# Minibinder variants against a Nocardioides DUF1876 protein

The target is a DUF1876 domain-containing protein from Nocardioides.

Target sequence: MELTTTRWDVQVFLSEKDGTTHAEARLSSSRREHLSGTGTARLSPEDHVDVAEIGYELATARALMDLGERLRHVAQADIEALAQY

Starting minibinder: SMVTEEQYDEIMRQIGQAFLRLFERIVAKGLGVTDDELDDMRQLRARGESRGDPEFIAEVDDLMAYALRVRAQ

Backbone model:
């Protein structure tokens, strides 16, 4: 029995401004669907490199969570659209 | 072309696991866990409840309890 799979790709874009890290998790598929989630993290200003890395990671995790919620809304809208036929 | 419930559940499970590992790293570094991070963990817990994943819930609860003890020190 062969498992049927579908692959999606998510790219995460990070930027930092004024001590706030912004992340955008962008879903890419062959359907040209443009769906993204965003997240931010603000940590205390520090000279320590580890603190900056945690900011990147927190913003990314929050963006991925936001993308997941947006996917749920898209799935619900698709279900409702199919119900009209 | 539509997101199936199986695909959605798998994506959300992977995101949850990544988030949990991130929090493990934060606690291991001894950095303070703020109320915002605690809210993130509560959200992860709720997602575990929604998908019926008691092992994930237990991991979140254990980490959150440990993080609170570290913060109180």
């Amino acid at each position: 029995m062969e498992l049927t799979t579908t692959r999606w790709d998510v790219q995460v874009f990070l930027s930092e401004k004024d001590g706030t890290t912004h992340a955008e998790a962008r879903l890419s598929s062959s359907r040209r669907e443009h769906l993204s989630g965003t997240g931010t993290a603000r940590l205390s200003p520090e000279d320590h490199v580890d603190v900056a890395e945690i900011g990147y990671e927190l913003a990314t995790a929050r963006a991925l969570m936001d993308l997941g919620e947006r996917l749920r809304h898209v799935a619900q809208a698709d279900i409702e659209a199919l119900a009209q036929y | 072309s539509m997101v199936t419930e199986e695909q959605y559940d798998e994506i959300m499970r992977q995101i949850g696991q990544a988030f949990l590992r991130l929090f493990e790293r934060i606690v291991a570094k001894g950095l303070g866990v703020t109320d915002d991070e605690l809210d993130d963990m509560r959200q992860l817990r709720a997602r575990g409840e929604s998908r019926g994943d008691p092992e994930f819930i237990a991991e979140v609860d254990d980490l959150m309890a440990y993080a609170l003890r570290v913060r109180a020190q």

All structures and binding outcomes here come from computation, and none has been measured.

Round 1. Once Tyr8Leu+Gly32Pro is made, the predicted interaction with the target is greatly strengthened. The starting design has no reliable placement, whereas this variant settles with Leu8, on its first helix, against target Leu71 and Arg72. Pro32, in a binder loop, makes no lasting contact. Leucine may fit that patch better than the larger tyrosine, and proline may stiffen the loop, but their effects are not separated. The variant becomes the template, the best design so far, on which further substitutions are made.

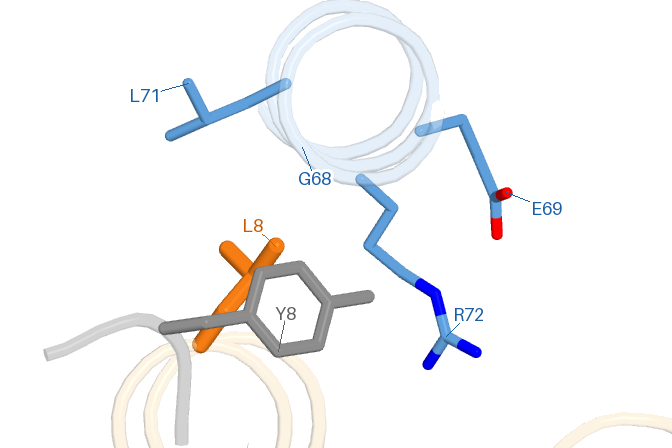
Tyr8Leu, with the old side chain in gray, the new one in orange, and target Gly68, Glu69, Leu71 and Arg72 in blue. Throughout, dashed lines are the polar contacts of just the one model drawn; some don't hold up in repeat predictions, and the text doesn't count them.

Round 2. The Asp36Leu+Glu37Asp substitutions reduce predicted affinity for the target. On the binder's second helix, position 36 only grazes target Arg62 before and after, and the shorter Asp37 keeps the salt bridge that Glu37 makes to that arginine. Binder Phe23 even gains contact with target Leu58. These contacts do not explain the decline, and the template is unchanged.

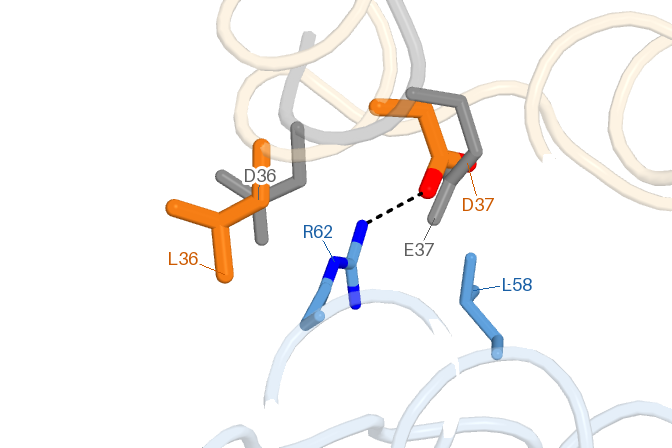
Asp36Leu+Glu37Asp beside target Leu58 and Arg62.

Round 3. The set Leu22Tyr+Asp40Glu is predicted to underperform the template by a wide margin. In the template, Leu22 on the first helix rests against target Glu57 and Leu58, while Asp40 on the second forms a salt bridge with target Arg62. The variant cannot be placed with confidence. Both new side chains are longer, so either might overrun a closely fitted site. Neither is kept.

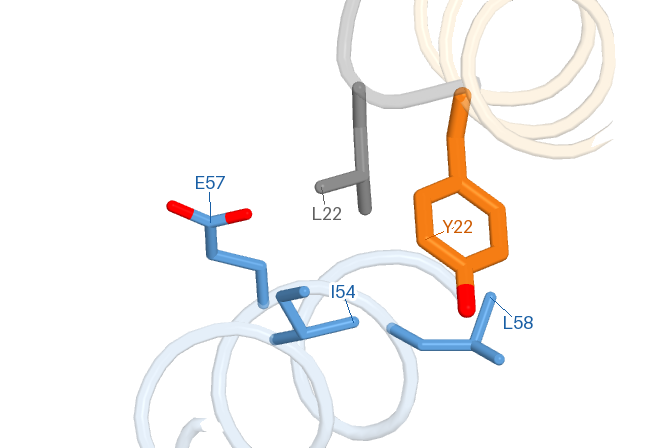
Leu22Tyr with target Ile54, Glu57 and Leu58.

Round 4. The computed effect of Val3Tyr+Glu37Tyr on binding, judged against the template, is a large reduction. Val3, in the binder's opening loop, touches target Trp8, and Tyr3 extends that contact to target Leu71 and Ala75. Tyr37 trades the salt bridge with target Arg62 for packing against target Leu43 and Leu58. Touching more of the target does not help here, perhaps because one or both bulky rings are hard to accommodate. The template stands.

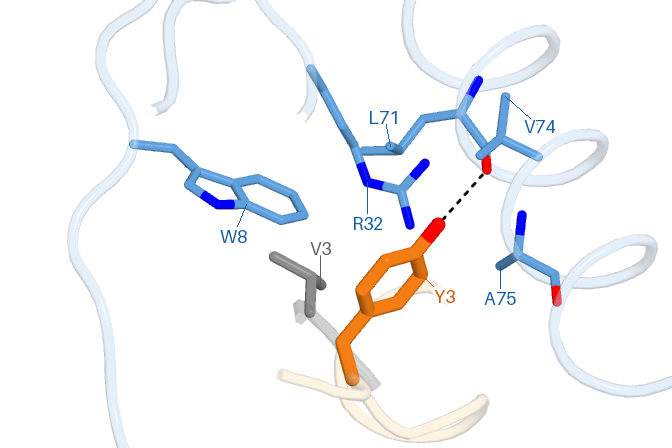
Val3Tyr among target Trp8, Arg32, Leu71, Val74 and Ala75.

Round 5. Relative to the template, Leu8Tyr+Arg25Gln is predicted to strongly disfavor complex formation. The template has Leu8 against target Leu71 and Arg72, and Arg25, farther along the first helix, in a salt bridge with target Glu57. The variant has no dependable binding position, so Pro32 is not enough to hold it. The returning tyrosine, the missing positive charge or both could be responsible, and the pair is dropped.

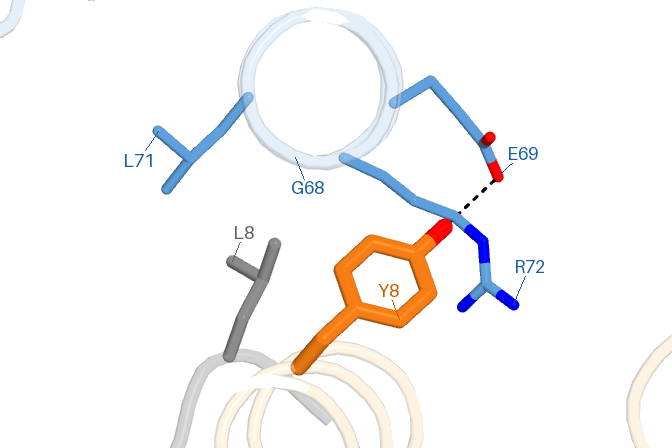
Leu8Tyr next to target Gly68, Glu69, Leu71 and Arg72.

Round 6. Once Glu37Leu+Arg51Gln is made, the modelled interaction is strengthened. Binder position 37 gives up its salt bridge with target Arg62 and lies against target Leu58, while binder Leu44 gains contact with target Met65. Position 51, also on the second helix, has no steady target partner in either form. A compact hydrophobic side chain plausibly suits position 37 better than an acid or a large ring, though Gln51 could contribute indirectly. Both substitutions enter the template.

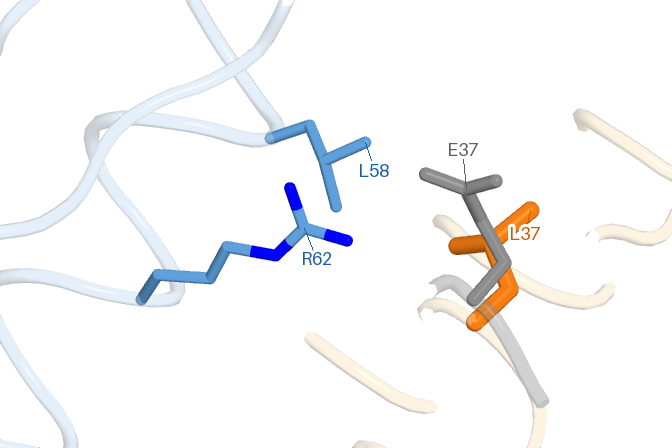
Glu37Leu with target Leu58 and Arg62.

Round 7. The Leu31Phe substitution is roughly neutral with respect to predicted affinity. Leu31 sits in the loop between the binder's first two helices and touches target Val51. Phenylalanine instead meets target His48, Val49 and Ile54. The ring appears to exchange one patch of packing for another of similar worth, and the template keeps its leucine.

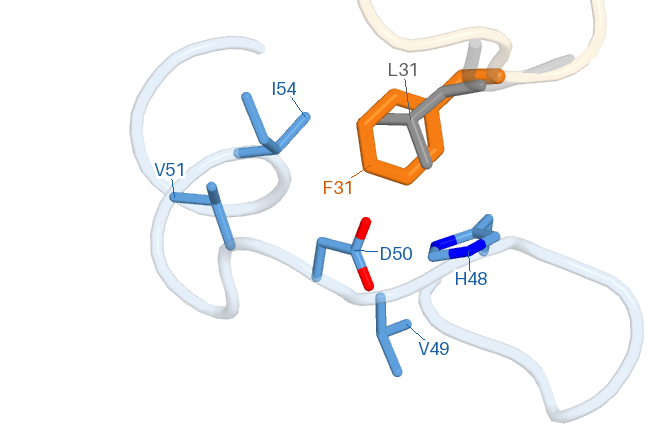
Leu31Phe near target His48, Val49, Asp50, Val51 and Ile54.

Round 8. The set Met12Asn+Phe19Lys falls far short of the template in predicted binding. On the template's first helix, Met12 covers target Met65 and Gly68, and Phe19 nestles among target Leu58, Ala61, Arg62 and Met65. With asparagine and lysine there, no convincing complex emerges. Burying polar or charged groups against a largely nonpolar surface is costly, which probably explains the loss, although the share of each substitution is unknown. Both are discarded.

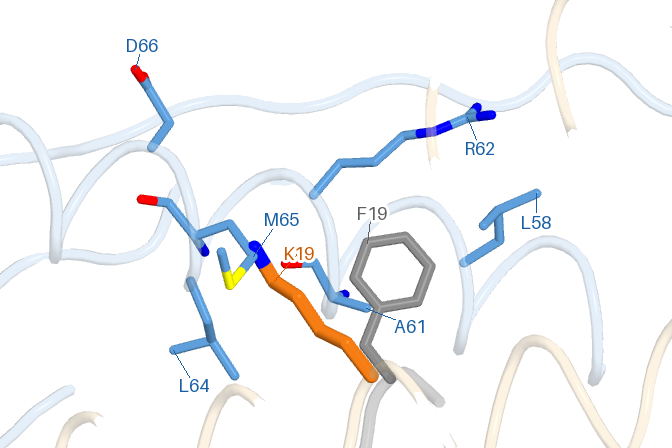
Phe19Lys, laid onto the earlier design's pose, with target Leu58, Ala61, Arg62 and Met65 among the residues drawn.

Round 9. The effect of Phe19Met+Gln51Glu on modelled binding is a steep reduction. Met19 still reaches target Ala61 and Met65 but loses the ring's contacts with target Leu58 and Arg62. Binder Phe23 picks up target Leu58, binder Leu44 lets go of target Met65, and binder position 51 remains without a steady contact. A slim, flexible methionine may underfill the site, though the added charge of Glu51 cannot be excluded as a cause. The template stays.

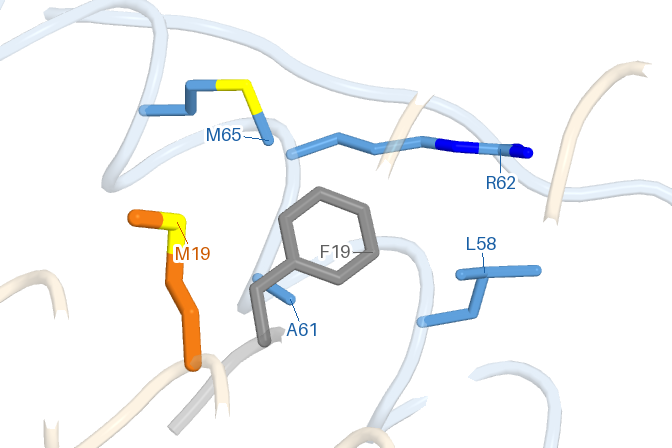
Phe19Met facing target Leu58, Ala61, Arg62 and Met65.

Round 10. Relative to the template, Gln43Lys+Arg47Gln is expected to favor complex formation. On the binder's second helix, Gln43 has no regular partner, while Lys43 brushes target Glu69. Arg47 lies against target Met65, which Gln47 only skims. Elsewhere, binder Asp9 gains a salt bridge with target Arg72. Moving a positive charge from beside a methionine toward a glutamate may improve the electrostatic match, and the new bridge may help too. The pair is carried forward together.

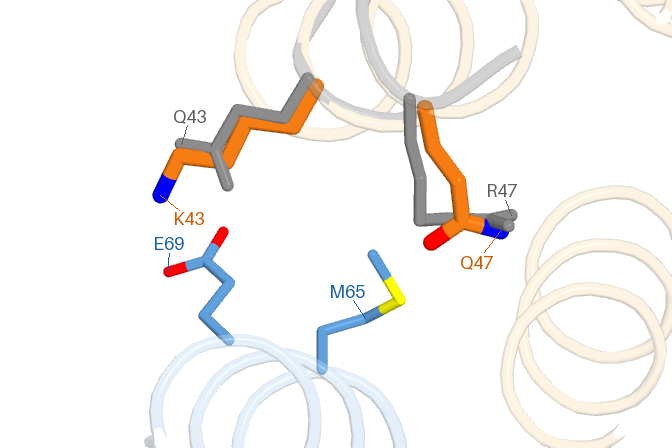
Gln43Lys+Arg47Gln alongside target Met65 and Glu69.

Round 11. Once Phe19Met+Lys43Arg is made, the predicted interaction is severely undermined. Arg43 turns the lysine's faint touch on target Glu69 into a salt bridge, and binder Phe23 again gains target Leu58. Met19, however, holds only target Ala61 and Met65, giving up Leu58 and Arg62. The likeliest reading is that an extra charge pair cannot repay the lost aromatic packing. The template retains Phe19 and Lys43.

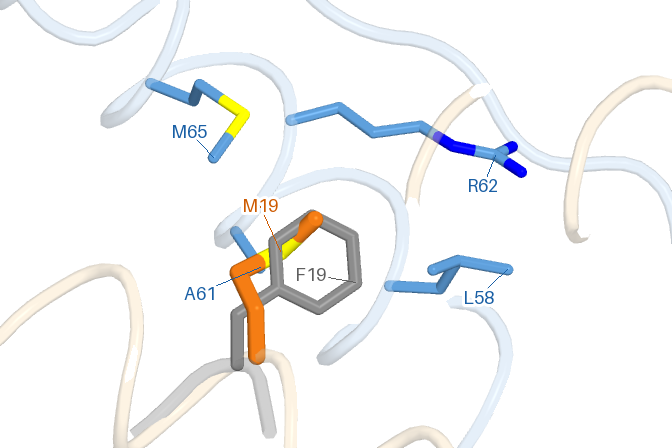
Phe19Met with target Leu58, Ala61, Arg62 and Met65.

Round 12. The Phe19Met+Lys29Ser substitutions sharply reduce computed affinity. Met19 shows the same shrunken footprint on target Ala61 and Met65. Near the end of the first helix, Lys29 leans on target Ile54, a contact the short Ser29 does not maintain. That loss may matter, but Phe19Met has now fared badly with three different partners, which points to the missing ring as the common cause. Neither change is adopted.

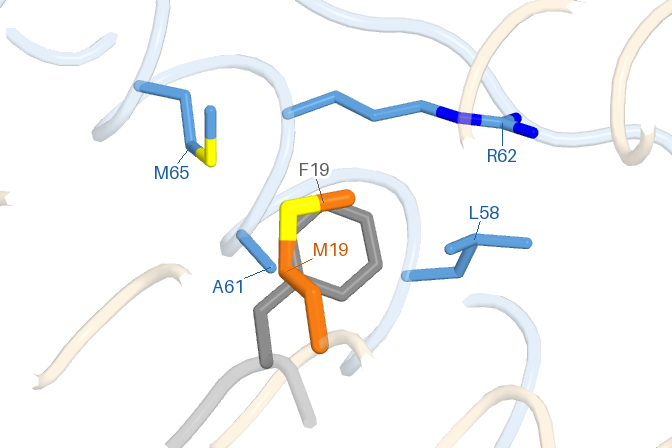
Phe19Met amid target Leu58, Ala61, Arg62 and Met65.

Round 13. The set Leu22Tyr+Ile26Val trails far behind the template in predicted binding. Binder Leu22 normally meets target Glu57 and Leu58, and Ile26, one helical turn along, meets target Ile54. The variant finds no trustworthy placement, just as when Tyr22 appears in round 3. This suggests that tyrosine is too bulky there, although trimming Ile26 by a methyl group could also loosen the fit. The template is unchanged.

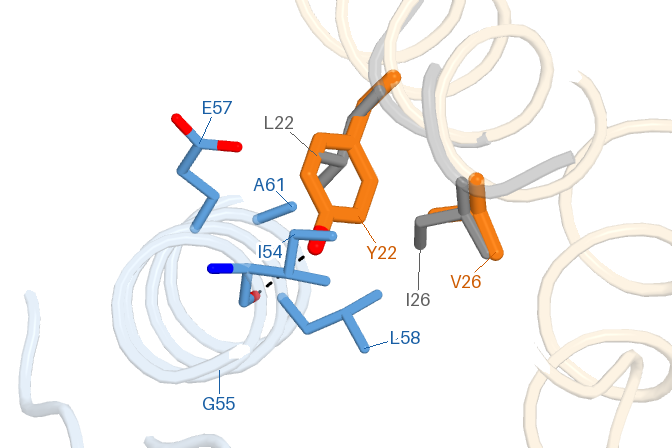
Leu22Tyr+Ile26Val opposite target Ile54, Gly55, Glu57, Leu58 and Ala61.

Round 14. The predicted effect of Leu8Tyr+Lys43Asn on binding, judged against the template, is a reduction. Tyr8 keeps the leucine's contacts with target Leu71 and Arg72, and adds packing on target Gly68 and a hydrogen bond to its backbone. Meanwhile, Asn43 loses the light contact with target Glu69, and the bridge from binder Asp9 to target Arg72 disappears. The tyrosine may disturb its neighbors, consistent with the other Tyr8 designs, but the lost lysine could also count. Both changes are set aside.

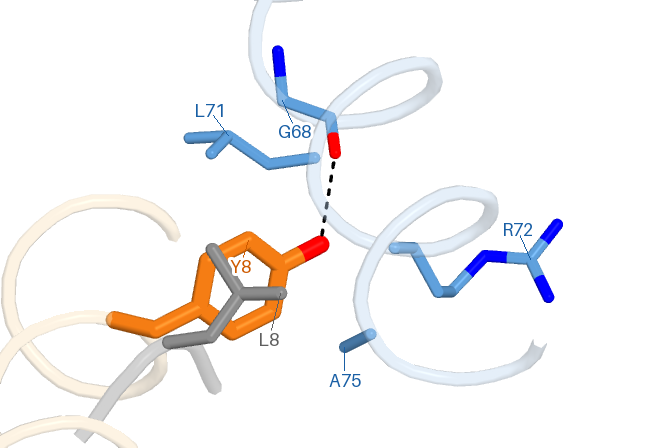
Leu8Tyr beside target Gly68, Leu71, Arg72 and Ala75.

Round 15. Relative to the template, Phe19Trp+Gln47Val strongly disfavors complex formation in the model. Trp19 keeps phenylalanine's contacts with target Leu58, Ala61, Arg62 and Met65, and hydrogen bonds to the Ala61 backbone. Val47 skims target Met65 as the glutamine does, and binder Glu5 gains contact with target Ile79. Nothing in these contacts accounts for the drop. The larger ring may strain the fit, or valine, a poor helix former, may unsettle the second helix. The template stands.

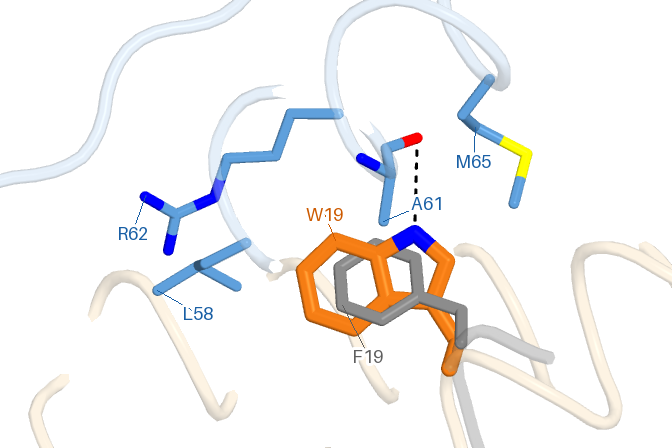
Phe19Trp against target Leu58, Ala61, Arg62 and Met65.

Round 16. Once Lys29Leu+Asp40Tyr is made, the computed interaction is badly undermined. In the template, Lys29 touches target Ile54, and Asp40 both lies against target Arg62 and forms a salt bridge with it. The variant has no well-defined position on the target. Tyrosine removes the complementary charge and adds bulk. Together with round 3, this hints that position 40 needs a short acid, though it is not changed alone in either case. Neither substitution is kept.

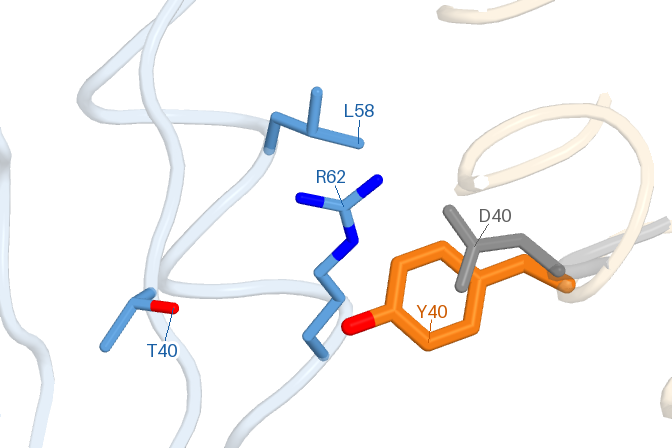
Asp40Tyr, laid onto the earlier design's pose, with target Thr40, Leu58 and Arg62.

Round 17. The Leu22Arg substitution greatly reduces predicted affinity. Arg22 stays against target Glu57 and forms a salt bridge with it, but loses the leucine's contact with target Leu58, which binder Ile26 now touches. Because this is a single change, the result belongs to position 22. Read with the tyrosine variants, it suggests that a snug aliphatic fit matters more here than pairing with the nearby acid. Leu22 remains in the template.

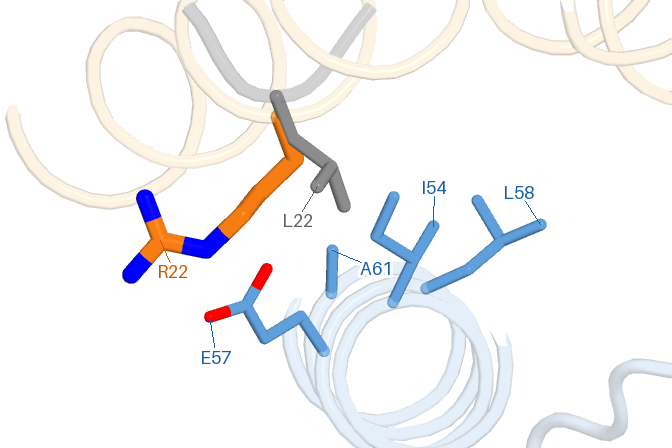
Leu22Arg with target Ile54, Glu57, Leu58 and Ala61.

Round 18. The effect of Leu31Phe on predicted binding, judged against the template, is an improvement. Leu31 here touches only target Ile54, while Phe31 tucks among target Leu43, His48, Val51 and Ile54. Binder Arg25 gains a salt bridge with target Glu53, and binder Ile26 and Lys29 gain packing on target Leu58 and Asp50, respectively. The same substitution is about neutral in round 7, and the two templates differ only by Gln43Lys+Arg47Gln. That pair may shift the binder enough for the ring to seat more fully. Phe31 is kept.

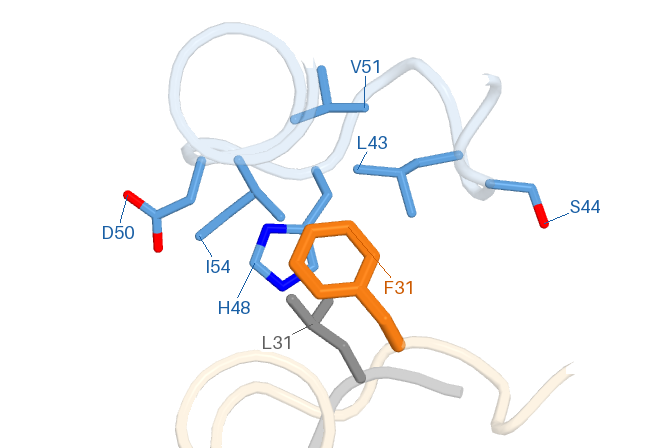
Leu31Phe among target Leu43, Ser44, His48, Asp50, Val51 and Ile54.

The best design overall is the round 18 variant, which carries Tyr8Leu+Leu31Phe+Gly32Pro+Glu37Leu+Gln43Lys+Arg47Gln+Arg51Gln. Its interface is modelled with confidence, and its predicted binding is far better than that of the starting design.

Final sequence: SMVTEEQLDEIMRQIGQAFLRLFERIVAKGFPVTDDLLDDMRKLRAQGESQGDPEFIAEVDDLMAYALRVRAQ

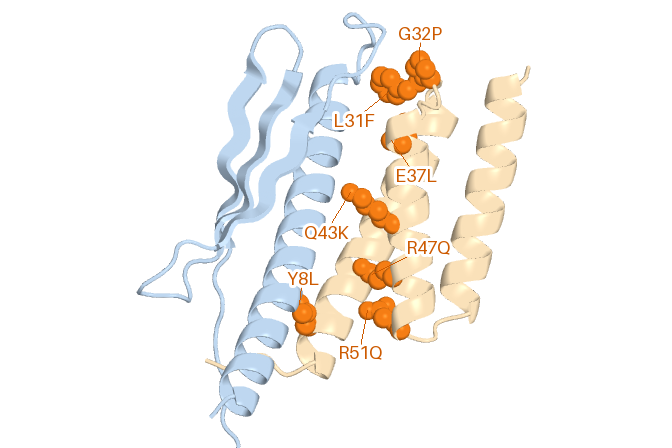
The whole final complex, with the target in pale blue, the binder in pale orange and the side chains that differ from the start as orange spheres.

The predictions favor a binder whose first helix lays a hydrophobic stripe along the target's helical surface from Ile54 to Arg72. At its center are binder Phe19, spanning target Leu58, Ala61, Arg62 and Met65, and binder Leu22, against target Ile54, Glu57 and Leu58. Binder Leu8, Met12, Ile15 and Ile26 continue the stripe, while Val3 and Ile11 cover target Trp8. At the other end, a phenylalanine at binder position 31 can reach target Leu43 and His48, with a benefit that depends on the rest of the sequence. The second helix adds Leu37 on target Leu58 and Leu44 on target Met65.

Around that core, the favored design matches charges, pairing binder Asp9 with target Arg72, binder Arg25 with target Glu53 and Glu57, binder Lys29 with target Asp50, and binder Asp40 with target Arg62.

The predictions argue against replacing binder Phe19 with methionine, lysine or tryptophan, putting tyrosine or arginine at 22, returning tyrosine to 8, or enlarging Asp40. Apart from Leu22Arg, these cautions rest on paired substitutions. They also discourage giving up well-fitted hydrophobic packing for an extra salt bridge or hydrogen bond, since several variants gain such a bond and still lose predicted affinity.